Editing an antibody Fv against a GFA family protein

The target is a GFA family protein from Alphaproteobacteria: MKGDLTGSCLCGAVRYTLRDGFRFRPYACHCTDCQTRTGSAFSEHMLFARQDLRIEGELDSGLYNQPSGAVSTIWGCARCKVRIFAESDQRDGFASLRCGTLDRSAEVVPAAHLWVSSKQAWLTLPDGVPALSEQPRT

The starting Fv is: VH: QVQLQESGPGLVAPSQSLSITCTVSGFSLTTSGVNWVRQPPGKGLEWLGMIQSGGNTGYNSALKSRLSISKDNSKSQVFLKMNSLHTDDTARYYCARNYNIFMDYWGQGTTLTVSS VL: DIVLTQSPASLSASVGETVTITCRASGNAYNIVAWYQQKQGKSPQLLVYYADVLEDGVPSRFSGSGSGTQYSLKINSLQPEDFGSYYCQHRKGLRITFGGGTKLEIK

Computed backbone of the complex, before any changes:
């Protein structure tokens, strides 16, 4: 996905612009924490440069201790609680966008699938897309 | 019409505790957070802390051991408590509505003098 | 916590002049910078957010700029109502930091 992107929470109280800039390709996470957090089989995320995100509306936060030991701050709409993005204490300058909040969410194509060891069995992944049993090794 | 109004004791002796109330109208504490900021006479702004709509708090690290922020959503009130007052705590105390990463509406402030 | 250093601490200028106030962050602020105006005896008012976005109702003679560790507020063609104090502000997580302030005086 290229160019400026826009998105919102469900109730419309929060809207954002993600200015064009450095981005990683989207990925899907199949871990059980992501399943619990979304109430779905997986979550879709895109890493982006924090300086490119502009938000209108009020956000609230929660803390999440990742299995890796990293602490994430989860930012969501203060009214409807839809998650917009998360920041990690181990990745300064970048944040993770919840791709389903994009106006152009239908164009999201995961470039990788993480934590497929806990993927729901009914789900068939595309051929030729990397599928990692857990997180990538650094 | 968004409004915030601070009310406090005005004068307090050293070593005592401060309690200031911010009463808000025109918005809900269930959807907006509130910040506390002080300004000593003739000096700049110093952020003290915040409480988010969900109840999470953040504090100025230098003052954290003496500060407590709480709220009552049903009364539309936010409370600042500060213990072990010094004369250096003499300042005008503001509450301000949090909007995103900024403060868009401010109260008029209330003056606290810490003096024997 | 990021420390914000404003300069100059005070500034004298005439009506009609253009002035620039700077805010230097001790580390990258990622454009998460706001500017406030405080007129004598009044509460602060938001002017600029995200480094360069004007708040609604703020005159176009105000502009913000910057990135990384260096941010600026520019006031073109000063008006009598522009004199007062100016503060930059950054937020990281649940913590907020103000700069030390810049007092803008007439003459």
């Amino acid at each position: 996905m290229k160019g400026d992107l826009t998105g919102s929470c469900l109730c419309g109280a929060v809207r954002y612009t993600l200015r064009d800039g450095f981005r990683f390709r989207p990925y899907a996470c199949h871990c059980t924490d992501c399943q619990t957090r979304t109430g779905s089989a997986f979550s879709e995320h895109m890493l982006f440069a924090r300086q490119d995100l502009r938000i209108e509306g009020e956000l609230d936060s929660g803390l999440y201790n990742q299995p890796s030991g990293a602490v994430s701050t989860i930012w969501g709409c203060a009214r409807c609680k839809v998650r917009i993005f998360a920041e990690s204490d181990q990745r300064d300058g970048f944040a993770s966008l919840r791709c389903g909040t994009l106006d152009r969410s239908a164009e999201v194509v995961p470039a990788a699938h993480l934590w497929v060891s806990s993927k729901q069995a009914w789900l068939t992944l595309p051929d030729g897309v990397p599928a990692l049993s857990e997180q990538p090794r650094t | 019409q968004v409004q915030l109004q601070e009310s406090g004791p005005g004068l307090v002796a050293p070593s005592q505790s401060l309690s200031i109330t911010c009463t808000v109208s025109g918005f809900s504490l269930t959807t907006s957070g509130v910040n506390w900021v002080r300004q000593p006479p003739g000096k700049g702004l110093e952020w003290l802390g915040m409480i988010q709509s969900g109840g999470n708090t953040g504090y100025n690290s230098a003052l954290k051991s003496r500060l407590s922020i709480s709220k009552d959503n049903s009364k539309s009130q936010v409370f600042l408590k500060m213990n072990s007052l010094h004369t250096d705590d003499t300042a005008r105390y503001y509450c301000a509505r949090n909007y995103n990463i900024f403060m868009d509406y401010w109260g008029q402030g209330t003056t606290l003098t810490v003096s024997s | 916590d990021i420390v914000l250093t404003q300069s100059p601490a005070s500034l004298s200028a005439s009506v009609g002049e253009t002035v620039t106030i700077t805010c230097r962050a001790s580390g990258n602020a990622y454009n998460i910078v706001a500017w406030y105006q405080q007129k004598q005896g009044k509460s602060p008012q938001l002017l600029v957010y995200y480094a360069d976005v004007l708040e609604d109702g703020v005159p176009s003679r105000f502009s913000g700029s910057g990135s990384g560790t260096q941010y600026s507020l520019k006031i073109n063609s000063l008006q009598p109502e522009d004199f007062g104090s100016y503060y930059c502000q950054h937020r990281k997580g649940l913590r907020i930091t103000f700069g030390g302030g810049t007092k803008l005086e007439i003459k």

The site centres on target residues Arg50 to Ser61. The heavy chain faces an acidic stretch, Glu56, Glu58 and Asp60, and hydrogen bonds to its exposed backbone. The light chain covers the basic end, Arg50 and Arg54, and reaches Glu56 and Asp92.

Numbering is sequential along each chain, and residues without a heavy-chain or light-chain label belong to the target. Each variant is built on and compared with the reference, the best design so far. Every structure here, like every gain, loss or tie, is computed rather than measured.

1. Heavy-chain Thr31→Ser and Tyr99→Lys, with light-chain Asn31→Leu and Gly93→Arg, give a far poorer predicted binder. No reliable complex emerges, so the cause is unclear. The best connected of the replaced residues is heavy-chain Tyr99, which hydrogen bonds to Glu56 and the Gly57 backbone.

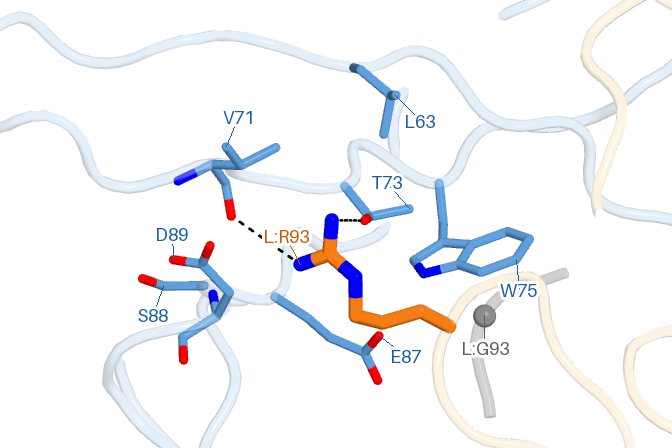
Light-chain Gly93→Arg near Thr73, Trp75 and Glu87, with the old residue gray, the new orange and the target blue. Here and below, any dashes link polar atoms that lie close in one sampled model; a bond that most other predictions lack is treated as absent in the text.

2. Heavy-chain Tyr99→Pro alone is predicted to bind far worse, with no trustworthy pose. Proline removes the ring lying against Gly57 and restricts the backbone, which may distort CDR-H3.

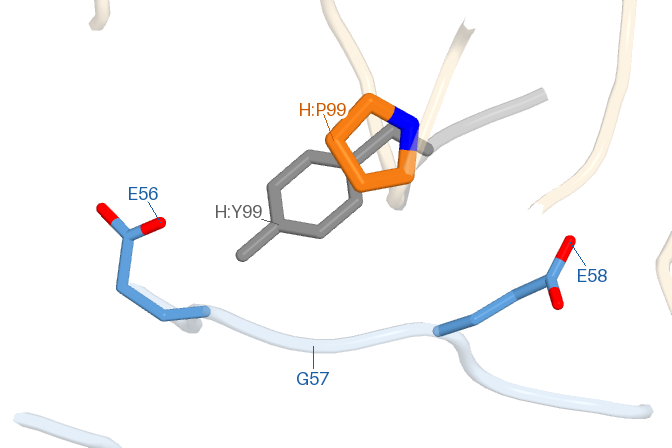
Heavy-chain Tyr99→Pro beside Glu56, Gly57 and Glu58.

3. Light-chain Asn31→Asp and Ile32→Glu are expected to enhance affinity and enter the reference. In CDR-L1, an asparagine grazing Gln51 becomes an aspartate forming salt bridges with Arg19 and Arg54, while an isoleucine resting on Arg50 becomes a glutamate pairing with its charge. Complementing this basic patch probably explains the joint gain.

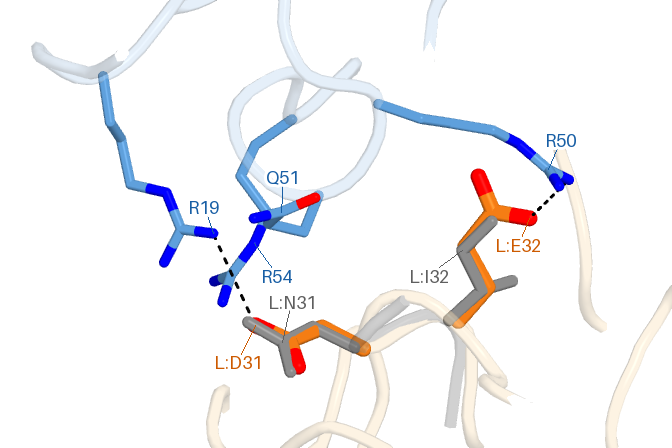
Light-chain Asn31→Asp and Ile32→Glu with Arg19, Arg50 and Arg54.

4. Heavy-chain Ser32→Thr with light-chain Asp31→Ala is predicted to bind worse. The heavy-chain position only brushes Glu58 either way. Alanine gives up the bridges to Arg19 and Arg54, and light-chain Tyr50 and Asp52 also lose polar contacts with Arg54, making the missing carboxylate the likelier cause.

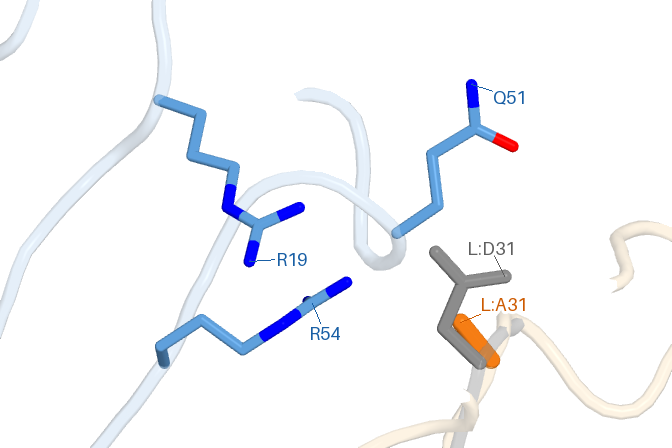
Light-chain Asp31→Ala near Arg19, Gln51 and Arg54.

5. Heavy-chain Tyr99→Met plus light-chain Tyr50→Gly, Gly93→Tyr and Leu94→Ile is expected to reduce affinity sharply. The Fv cannot be placed with confidence. Stripping the aromatic rings from Gly57 and Arg54 may be responsible, although the CDR-L3 edits near Trp75 could contribute.

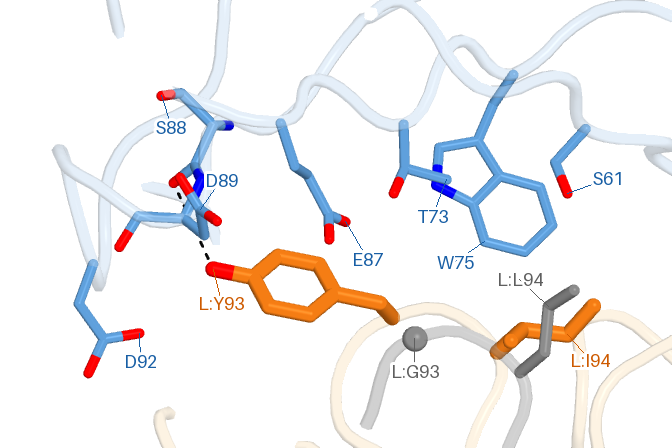
Light-chain Gly93→Tyr and Leu94→Ile near Ser61, Thr73 and Trp75.

6. Heavy-chain Phe102→Arg makes a better predicted binder, which becomes the reference. Phenylalanine has no lasting contact from this CDR-H3 position, whereas the long, positive arginine reaches Glu56 for a salt bridge. Heavy-chain Ser53 also gains a backbone hydrogen bond to Asp60.

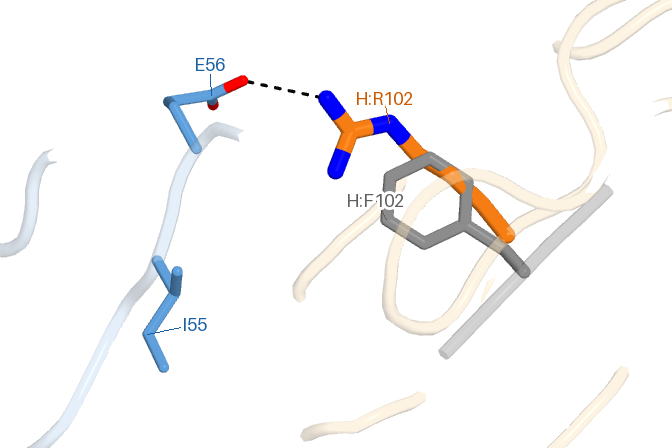
Heavy-chain Phe102→Arg beside Ile55 and Glu56.

7. With heavy-chain Asn98→Trp, the Fv is predicted to bind far worse. The hydrogen bond to Glu58 disappears, heavy-chain Thr31 leaves Arg79, and heavy-chain Gln52 loses contacts with Asp60 and Ser61. The bulky indole in CDR-H3 seems to displace the neighbouring loops from the target.

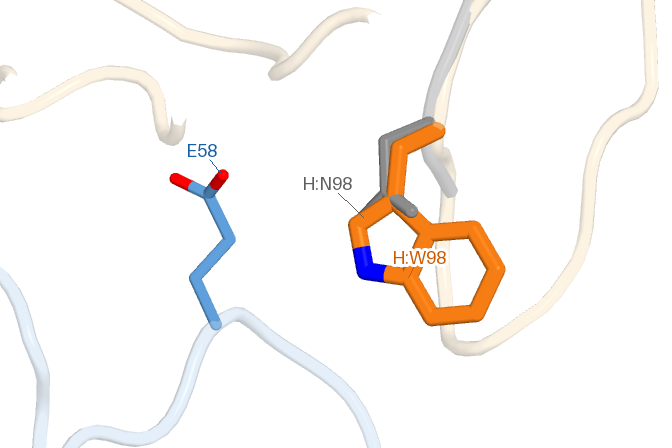
Heavy-chain Asn98→Trp near Glu58, with the old binder superposed on the new pose.

8. Heavy-chain Thr30→Leu and Gly54→Lys yield a much poorer predicted binder, without a dependable pose. The threonine only skims Ala78, but the CDR-H2 glycine bonds to Asp60 through its backbone. That turn may need glycine's flexibility, though neither edit is tested alone.

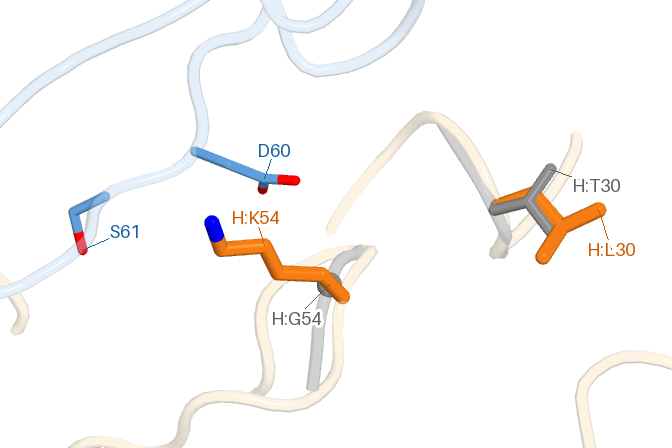
Heavy-chain Gly54→Lys and Thr30→Leu with Asp60 and Ser61.

9. Heavy-chain Gly33→Asp with light-chain Tyr49→Asp is expected to reduce affinity greatly, and the binding geometry is unresolved. In the reference, the glycine backbone bonds to Glu58 and the framework tyrosine to Glu56. Both edits put an acid beside an acid, so repulsion is plausible.

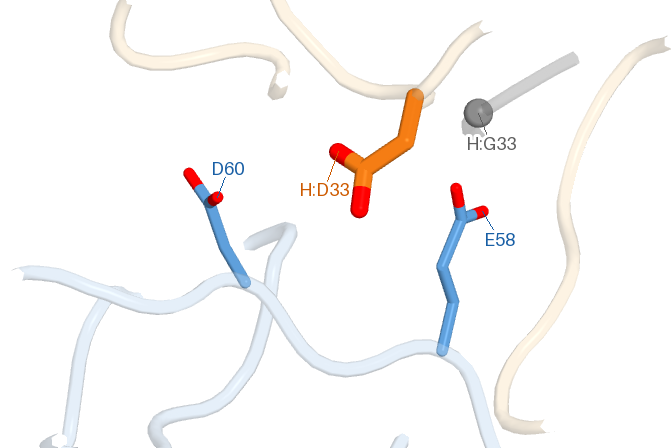
Heavy-chain Gly33→Asp near Glu58 and Asp60.

10. Heavy-chain Arg102→Lys is predicted to bind about equally well, and arginine stays. Lysine hardly reaches Glu56, which suggests that positive charge near the acidic stretch matters more than this particular salt bridge.

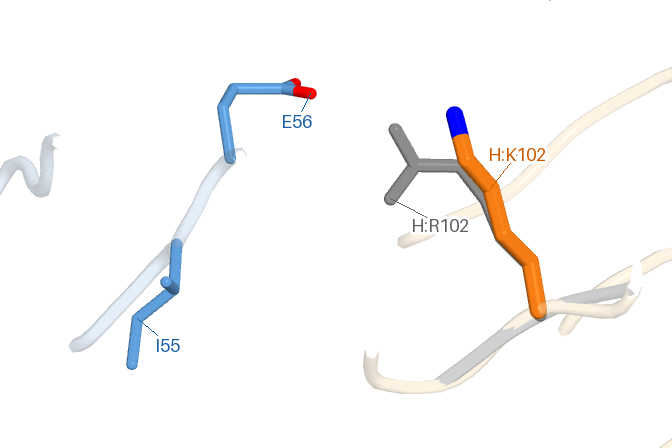
Heavy-chain Arg102→Lys beside Ile55 and Glu56.

11. Heavy-chain Tyr99→His and light-chain Tyr30→His leave expected affinity essentially unchanged and are not kept. The heavy-chain histidine preserves both packing and hydrogen bonding at Gly57. The light-chain histidine still lies against Arg50 and Gln51 but lets go of Asp92 and Gly93, so those contacts appear dispensable.

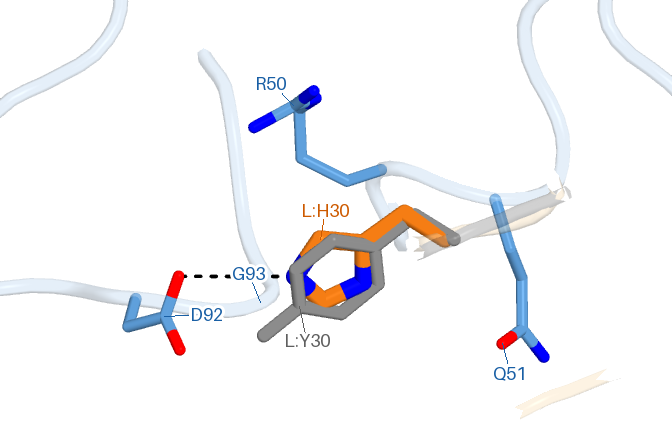
Light-chain Tyr30→His with Arg50, Gln51, Asp92 and Gly93.

12. The variant combining heavy-chain Tyr99→Phe and Asn100→Gln with light-chain Tyr30→Phe and Asp31→Glu is a far poorer predicted binder. The light chain keeps its salt bridges and sheds hydrogen bonds that looked dispensable in variant 11. Suspicion falls more on heavy-chain Gln100, which contacts Ile55, Gly57 and Leu59 but loses the asparagine's hydrogen bonds to Ile55 and Glu58. Individually conservative edits may also add up.

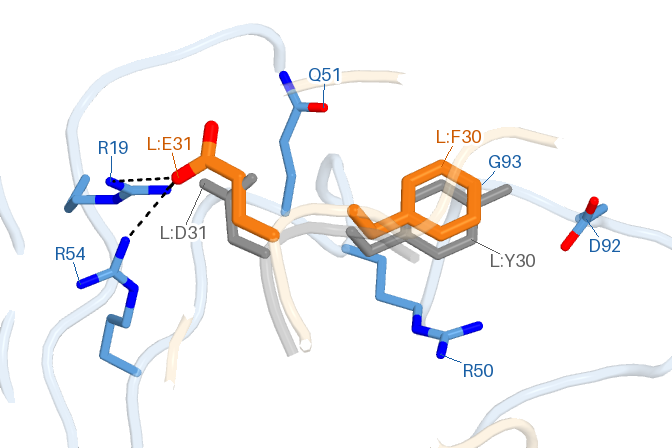
Light-chain Tyr30→Phe and Asp31→Glu near Arg19, Arg50, Arg54 and Asp92.

13. Heavy-chain Arg102→Tyr with light-chain Tyr50→His is predicted to bind much worse. Histidine retains the contacts with Arg54 and Ile55, and light-chain Arg91 gains a bridge to Glu87. However, the Glu56 bridge goes, and CDR-H1 loses its hold on Arg79 and Glu58, pointing tentatively to the heavy-chain edit.

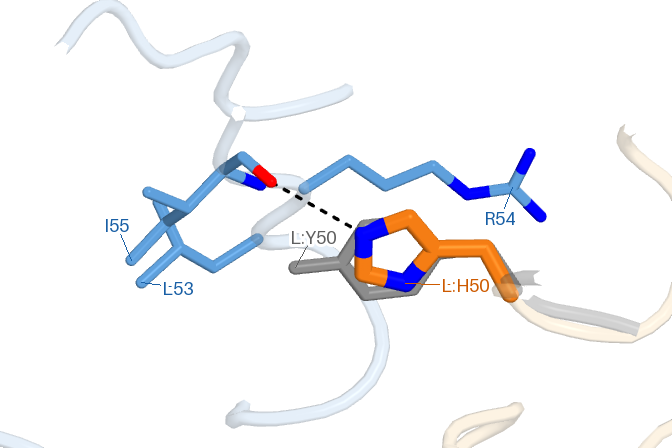
Light-chain Tyr50→His beside Leu53, Arg54 and Ile55.

14. Heavy-chain Thr31→Val, Gly33→Phe and Ser53→Asn, together with light-chain Tyr49→Trp, are expected to reduce affinity severely. The original residues engage Arg79, Glu58, Asp60 and Glu56, respectively. A phenyl ring may not fit where glycine approaches Glu58, but without a credible pose this remains a guess.

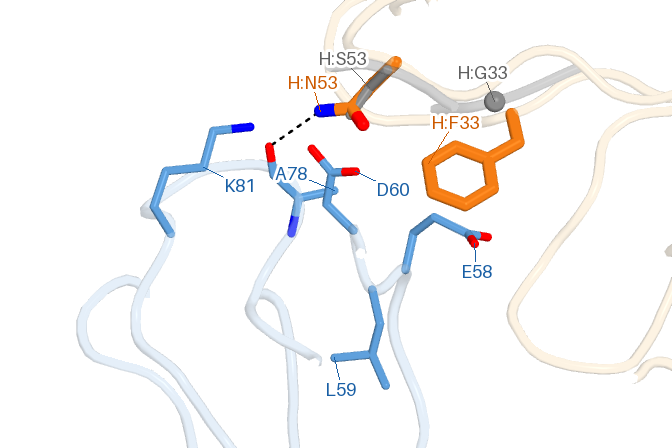
Heavy-chain Ser53→Asn and Gly33→Phe near Glu58, Leu59 and Asp60.

15. Heavy-chain Ser53→Gly gives a comparable predicted binder, so serine remains. The hydroxyl's bond to Asp60 is lost while the backbone bond survives, and heavy-chain Thr31 picks up Ala78. The main chain seems to matter more here.

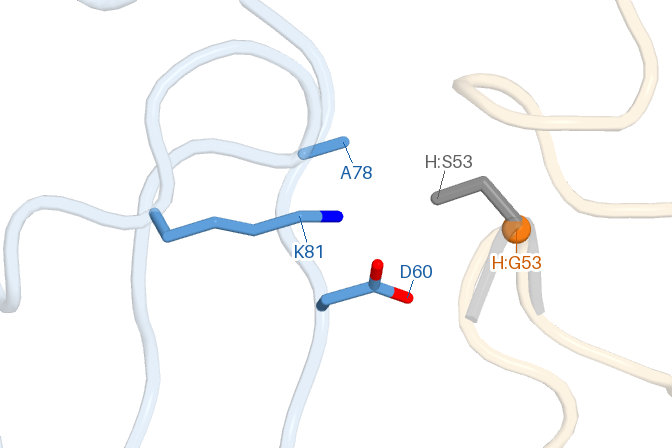
Heavy-chain Ser53→Gly with Asp60, Ala78 and Lys81.

16. Light-chain Tyr50→Asp is predicted to bind far worse and yields no convincing complex. The CDR-L2 tyrosine lies along Arg54 and bonds to the Ile55 backbone. A short carboxylate apparently cannot replace that reach and surface, even beside an arginine.

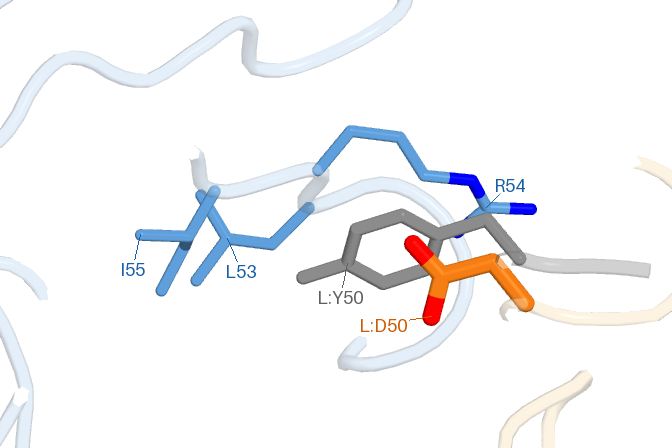
Light-chain Tyr50→Asp beside Leu53, Arg54 and Ile55.

17. Heavy-chain Asn100→Tyr and Met103→Leu, with light-chain Ala29→Leu and Gly93→Ile, are expected to enhance affinity and are all kept. Heavy-chain Tyr100 trades the hydrogen bond to Ile55 for hydrophobic packing against Ile55, Leu59, Trp75 and Phe85 and, unlike glutamine in variant 12, preserves its backbone bond to Glu58. Light-chain Ile93 settles against Thr73, while neither leucine makes a persistent target contact. The added packing probably helps, but no edit is isolated.

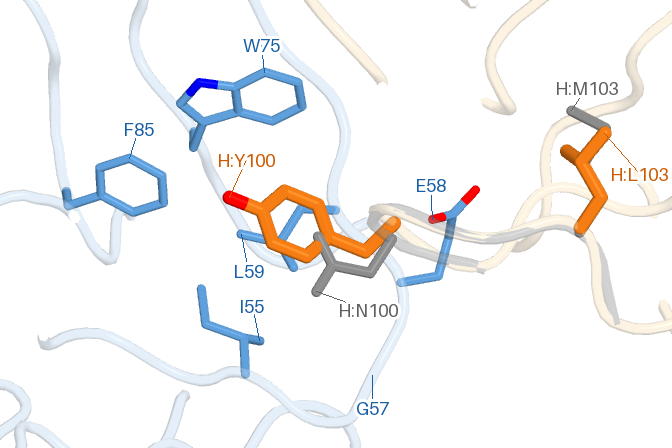
Heavy-chain Asn100→Tyr and Met103→Leu with Ile55, Leu59, Trp75 and Phe85.

The best design is variant 17, which also carries the edits of variants 3 and 6 and is predicted to bind far better than the starting Fv: VH: QVQLQESGPGLVAPSQSLSITCTVSGFSLTTSGVNWVRQPPGKGLEWLGMIQSGGNTGYNSALKSRLSISKDNSKSQVFLKMNSLHTDDTARYYCARNYYIRLDYWGQGTTLTVSS VL: DIVLTQSPASLSASVGETVTITCRASGNLYDEVAWYQQKQGKSPQLLVYYADVLEDGVPSRFSGSGSGTQYSLKINSLQPEDFGSYYCQHRKILRITFGGGTKLEIK

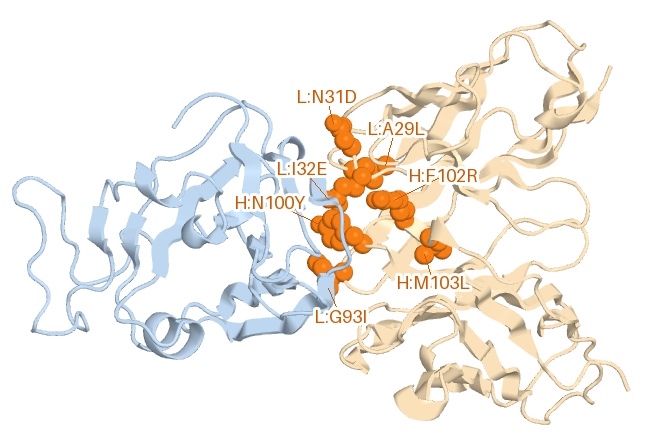
The final complex, with the target pale blue, the binder pale orange and side chains that differ from the start as orange spheres.

Against this target, the predictions favor matching charge locally: acids at light-chain 31, 32 and 52 facing Arg19, Arg50 and Arg54, and arginine or lysine at heavy-chain 102 near Glu56. They favor rings that can also hydrogen bond at heavy-chain 99, where histidine appears acceptable, and at light-chain 50, probably 49 too. An aromatic at heavy-chain 100 reaching Leu59, Trp75 and Phe85 and a hydrophobic residue at light-chain 93 are supported as part of a combination.

Around Glu58 and Asp60, the favored designs keep small residues and their hydrogen bonds: glycine at heavy-chain 33 and 54, serine or glycine at 53, and asparagine at 98. The predictions argue against bulk there, proline at heavy-chain 99, acids facing the acidic stretch, and exchanging the ring of light-chain Tyr50 for a short acid.